Side-chain swaps in a minibinder against a gamma-glutamyl cyclotransferase

The target was gamma-L-glutamyl-butirosin B gamma-glutamyl cyclotransferase from Bacillota: MTKKIFVYGSLMEDLFNHEKYLKGKVISRKYARTKGELYHLTKCGYPAMIEGTDYICGELIEVCDYENTLKELDAMEHFFGEGNPNNEYNRKIIKVQLLDNGKEELANAYIYNAKDMLELKQNNPYIKNGDWRSFLEKKKLQIKALA

The starting design was a 94-residue minibinder: NSDEELERRLAALLLRYIRDGDEEALRQAVRAFSRHFDFKSEDVYTAALIAFIALAREAREAARRGEEDPEALARRVAREGRRMTYEIMERQRT

Computed backbone of the complex, before any changes:
């Protein structure tokens, strides 16, 4: 069973859930990508990965105290167990590719459980380059210019 | 200022934007909104402001199409913008 996690949103380095859930726990961190489609859930304020053929950028992390950390992340992500229809995110083992050497590894990741795929795609911006950090940075600059 | 005072001020500014297209009113609403909340990080701030601006622009388009009363829209955006911001600040995923 893999003990690595692929993170693509607020759990990434220096973002707010990294500070809350992962600070002081990360043993290794490497940039990685996986196949999928990435949306920003505008009214929720966090991203959603779904299956797809584009690329999503993120971080492959190894953490100490893995079992307790994963329990905390499951609770935060509203993953209540495999197959539960009330899951907001489903935790799945996915294949990721390390950006530094192209090596592929397996990792746990949180996949968005879209209740209505058309509503997701119609009401939320698609992040074409799969990079949520850069999406937020671009929007921050636009908002500061507006105000 | 209390949340109620913020909502009243936002509704007045948002009405000018939603009904009349007054872009300066939208800028003032964004400034008032951003100054009211104690955001803990730049990414939460950004996420909350994206949501607020999206609500305001959706309401402007609905008013332009004649779909709903601009005054009712302005009050709803002010109320929903505050509610969503607390949810974004409290409820954090992935």

The binder's second and third helices lay against the target's C-terminal stretch, from L136 to A147. Its fourth helix met target K43 to G45, and its tail reached a pocket lined by target Y8 to L11, Y46, M76 to H78, E88 and Y89. Every structure and binding outcome here was computed, and none was measured.

1. R27L replaced a second-helix arginine that rested on target L146. The predicted result was a setback. Leucine still reached L146, but binder I53 no longer did, and binder R31 lost its hydrogen bond to target A147. Touching L146 was apparently not enough to hold this edge together.

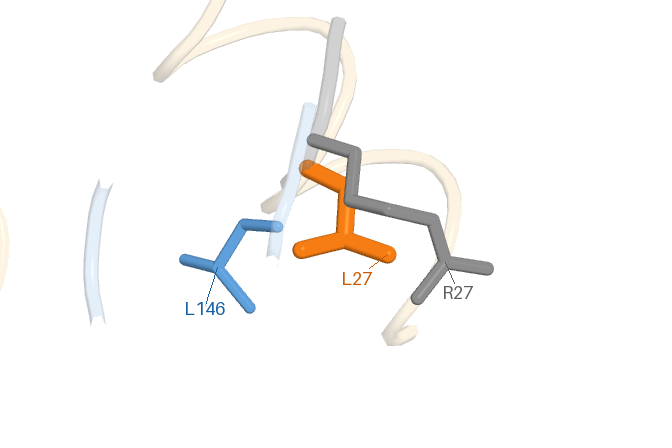
R27L beside target L146, with the old side chain gray, the new one orange and target residues blue. Only one of the repeated predictions is pictured each time, with dashes for its possible hydrogen bonds; only those that persist from model to model count as bonds in the text.

2. R27K/A47V changed that arginine and a third-helix alanine lying on target G45. The variant's predicted binding paralleled the running best, and neither swap was kept. Lysine retained L146 and valine added target H40, while binder D43 gained a salt bridge to target K140 but lost its hydrogen bond to target F16. Gains and losses may have cancelled.

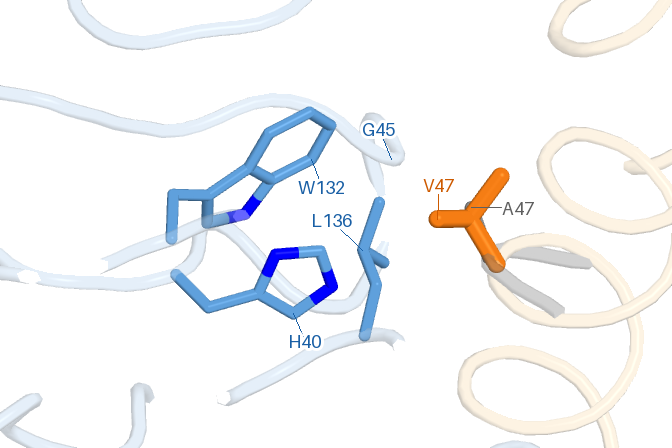
A47V with target H40, G45, W132 and L136.

3. R27A/E42Y again replaced the arginine on target L146, along with a glutamate that touched target K140 and paired with K144. The variant seemed, in the prediction, to bind far less strongly than the running best. No reliable pose emerged. Either shortening residue 27 or removing an acid near the target's lysines could have been responsible.

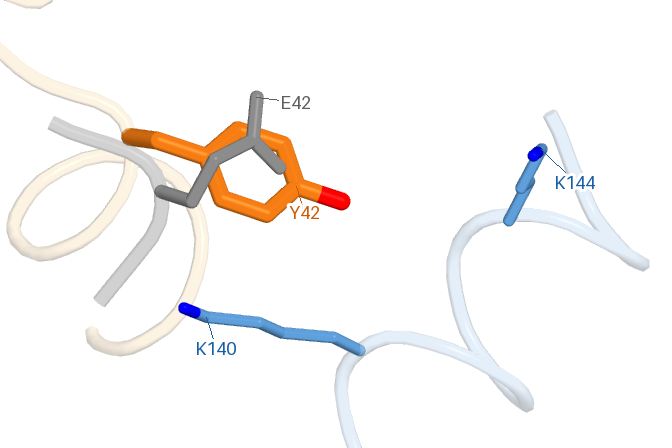
E42Y with target K140 and K144.

4. R93Q altered the tail arginine, which filled the pocket, hydrogen-bonding to target S10, M76 and H78 and forming a salt bridge with target E88. With glutamine in place, the binder was predicted to underperform the running best. Q93 held no stable contact, and binder T94 slipped from target Y8, G9 and S10. Binder R91 picked up E88, but apparently could not replace the arginine's wider network.

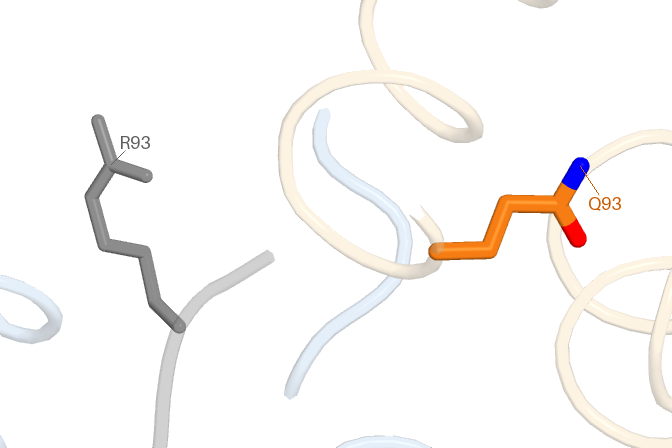
R93Q with the old binder laid onto the new pose, where no target residue is close enough to be drawn.

5. T46V changed a third-helix threonine nestled against target L136, K139 and K140. The computed outcome was an improvement, and this became the running best. Valine kept the same neighbours, and binder L55 gained target K43. Exchanging a hydroxyl for a methyl at nearly constant size probably suited a surface made of leucine and the aliphatic stems of lysines.

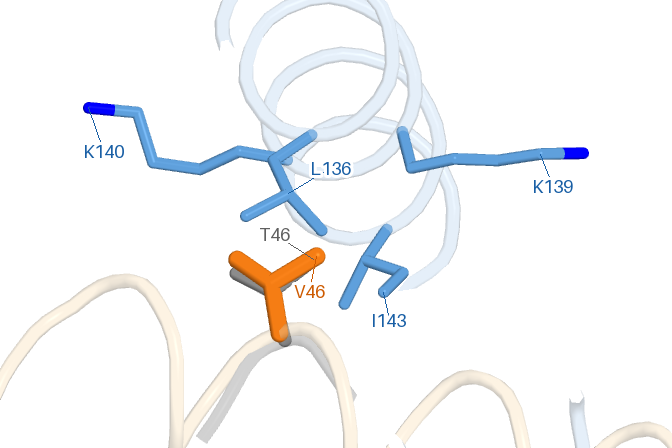
T46V with target L136, K139, K140 and I143.

6. I53T/R93L replaced an isoleucine on target L146 and the pocket arginine. Modelled binding fell far below the running best. Threonine only grazed L146, and leucine left the pocket to brush target F16 and K20. Leucine cannot reproduce arginine's polar bonds, although the loss of hydrophobic bulk at binder position 53 may also have contributed.

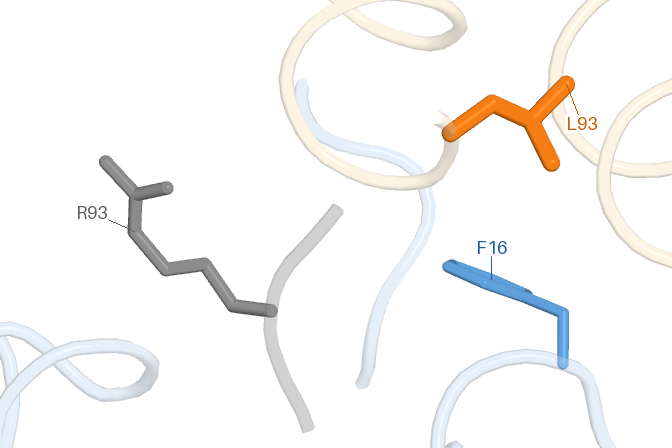
R93L near target F16, with the old binder laid onto the new pose.

7. I88P changed the fourth-helix isoleucine that covered target C44 and G45. This variant was expected to bind far less strongly than the running best. It could not be placed on the target with confidence. Proline lacks a backbone amide hydrogen, so it may have distorted the helix leading into the tail while also removing the isoleucine's packing.

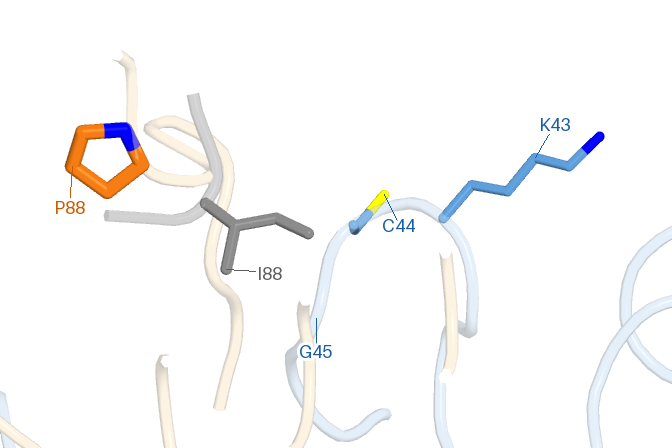
I88P laid onto the earlier design's pose, with target K43, C44 and G45.

8. E42L/D43P replaced the glutamate against target K140 and an aspartate that touched target L15 and F16, hydrogen-bonding to the latter's backbone. With both in place, the binder appeared in the model to fall far short of the running best. Leucine reached target L136, E137 and K140, and proline reached L15, W132 and L136, but the hydrogen bond vanished and binder S41 and V44 left F16. The new nonpolar packing seemingly could not repay those losses.

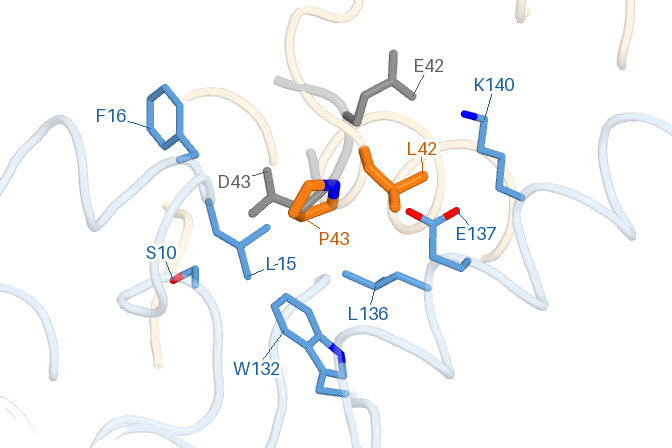
E42L/D43P with target S10, L15, F16, W132, L136, E137 and K140.

9. V46W/T94L changed the valine on target L136, K139 and K140, and the terminal threonine, whose backbone bonded to target E77. The pair was a predicted setback. The pose shifted, with tryptophan lying on target K140, I143 and K144 and leucine moving to target F16. Tryptophan may have been too bulky for the valine's niche, but its effect could not be separated from the tail swap.

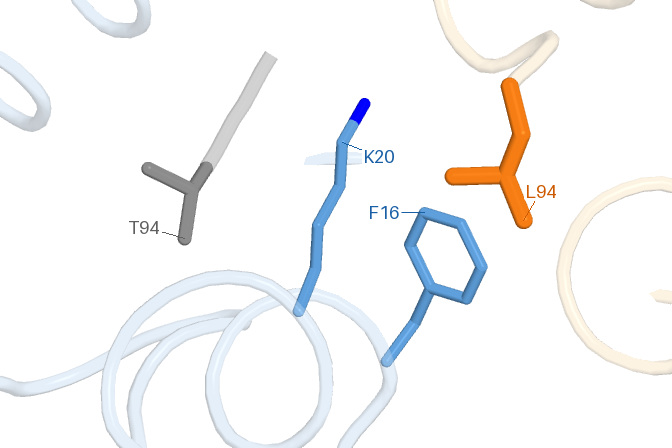
T94L with target F16 and K20, the old binder laid onto the new pose.

10. R93Q replaced the arginine bonded to target S10, M76, H78 and E88, now in the design carrying V46. The variant's computed binding underperformed the running best. Glutamine again found no lasting partner, and binder T94 lost its bond to target E77. The repeat suggested that a shorter, neutral side chain could not anchor the tail.

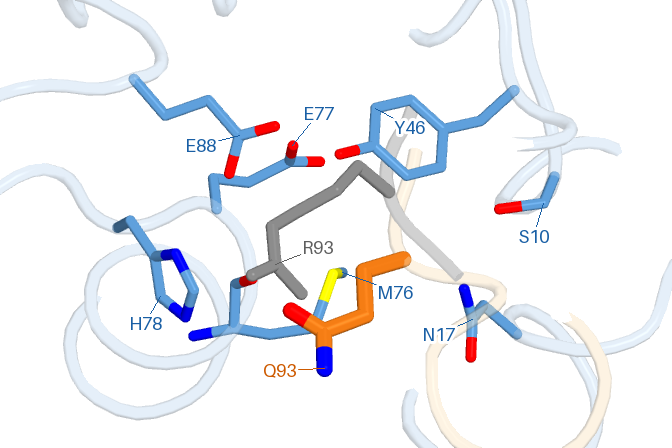
R93Q with target S10, N17, Y46, M76, E77, H78 and E88.

11. I53L exchanged the isoleucine on target L146 for its isomer. The variant was predicted to bind about as strongly as the running best, and was not retained. Leucine preserved the contact, suggesting that the branching of this hydrophobic side chain mattered little.

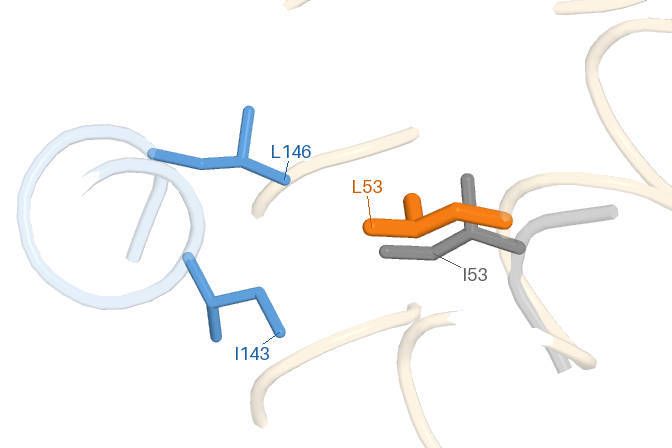
I53L with target I143 and L146.

12. R27N/A54D changed the arginine on target L146 and a third-helix alanine that skimmed target T42. With these swaps, the modelled binder trailed the running best. Asparagine touched L146 and aspartate packed against T42, but binder I53 left L146, and binder L55 and E58 lost target K43. As in round 1, a shorter residue 27 may have loosened this edge, although the added acid could share the blame.

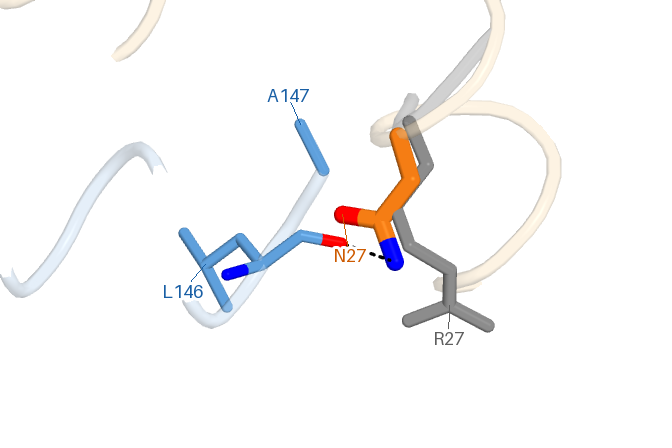
R27N with target L146 and A147.

13. R27Y/L55K replaced the same arginine and the leucine resting on target K43. The prediction was a large setback. No dependable pose remained to explain it. A lysine facing target K43 might be repelled, or a rigid ring might fit poorly beside target L146.

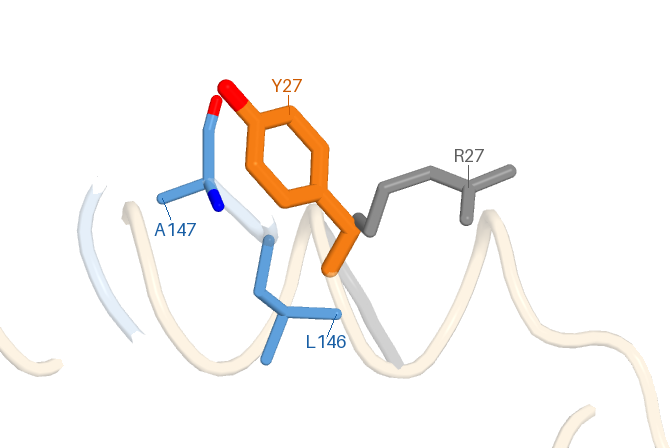
R27Y laid onto the earlier design's pose, with target L146 and A147.

14. D43Q/V44I changed two third-helix residues that touched target F16, the aspartate also contacting L15 and bonding to the F16 backbone. The variant's predicted binding outperformed the running best, and both swaps were carried forward. Glutamine kept the hydrogen bond while packing against target S10, W132 and L136, and isoleucine stayed on F16. A longer, neutral donor and acceptor beside a larger hydrophobe plausibly filled this patch better, though neither was tested alone.

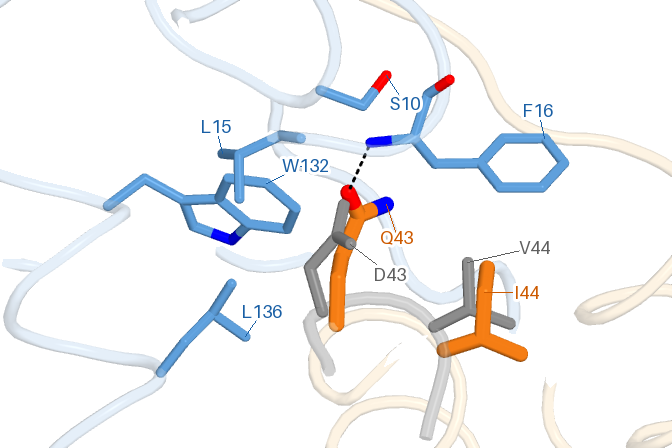
D43Q/V44I with target S10, L15, F16, W132 and L136.

15. Q92G/R93K replaced the pocket arginine and its neighbouring glutamine, which lay on target F16 and bonded through its backbone to N17. The computed complex seemed weaker than the running best. Glycine made only glancing contacts, and lysine made no persistent ones. Positive charge alone may not substitute for arginine's branched hydrogen-bonding group, although glycine could also have loosened the tail.

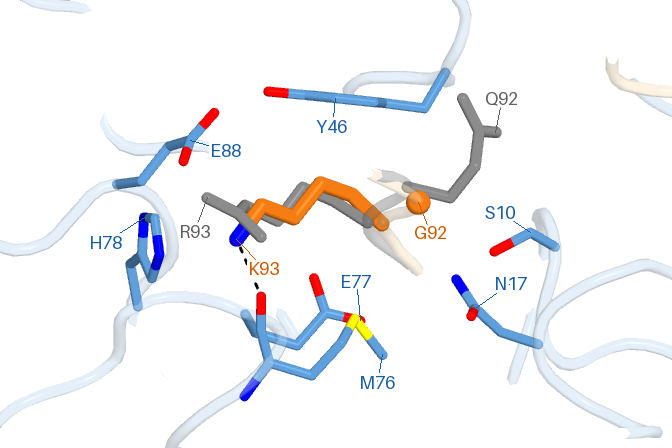
Q92G/R93K with target S10, N17, Y46, M76, E77, H78 and E88.

16. R91H changed a tail arginine that hydrogen-bonded to target Y46 and paired with target E88. With histidine in place, the binder was predicted to match the running best, which stayed unchanged. Histidine only brushed target C44 and Y46. The lost bonds were apparently dispensable, perhaps because binder R93 also engaged these partners.

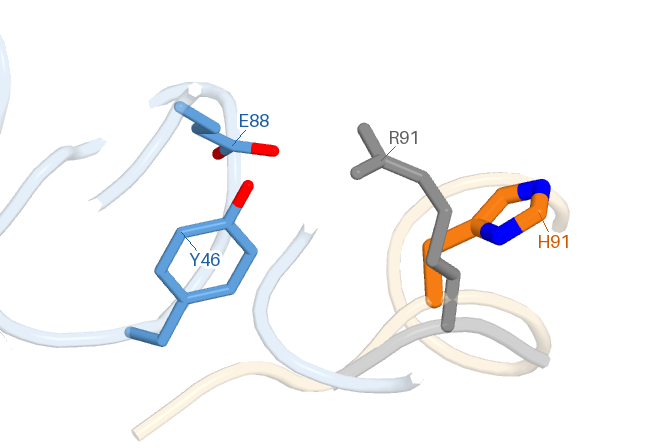
R91H with target Y46 and E88.

The best design overall carried D43Q/V44I/T46V, had a confidently modelled interface, and was predicted to bind far better than the start: NSDEELERRLAALLLRYIRDGDEEALRQAVRAFSRHFDFKSEQIYVAALIAFIALAREAREAARRGEEDPEALARRVAREGRRMTYEIMERQRT

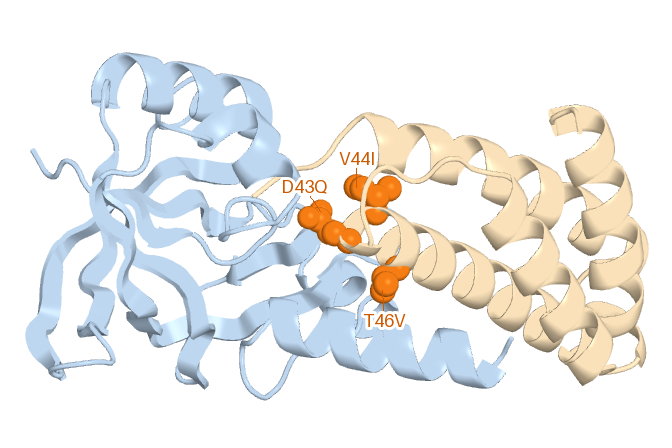
The final complex, with the target pale blue, the binder pale orange and side chains differing from the start as orange spheres.

The predictions favored a binder that anchored its tail in the polar pocket around target H78 and E88 with arginine at position 93; no replacement tried held that site, whereas position 91 tolerated histidine. On the third helix they favored a compact hydrophobe at 46 against target L136, K139 and K140, and glutamine at 43 together with isoleucine at 44 around target F16. Near target L146, they favored isoleucine or leucine at binder position 53 and a long basic residue at 27, while isoleucine at 88 covered target C44 and G45. Proline at 88 and leucine at 27 were each disfavored alone. Proline at 43, tryptophan at 46, lysine at 55 and loss of the acid at 42 also warranted caution, although each appeared only alongside another swap.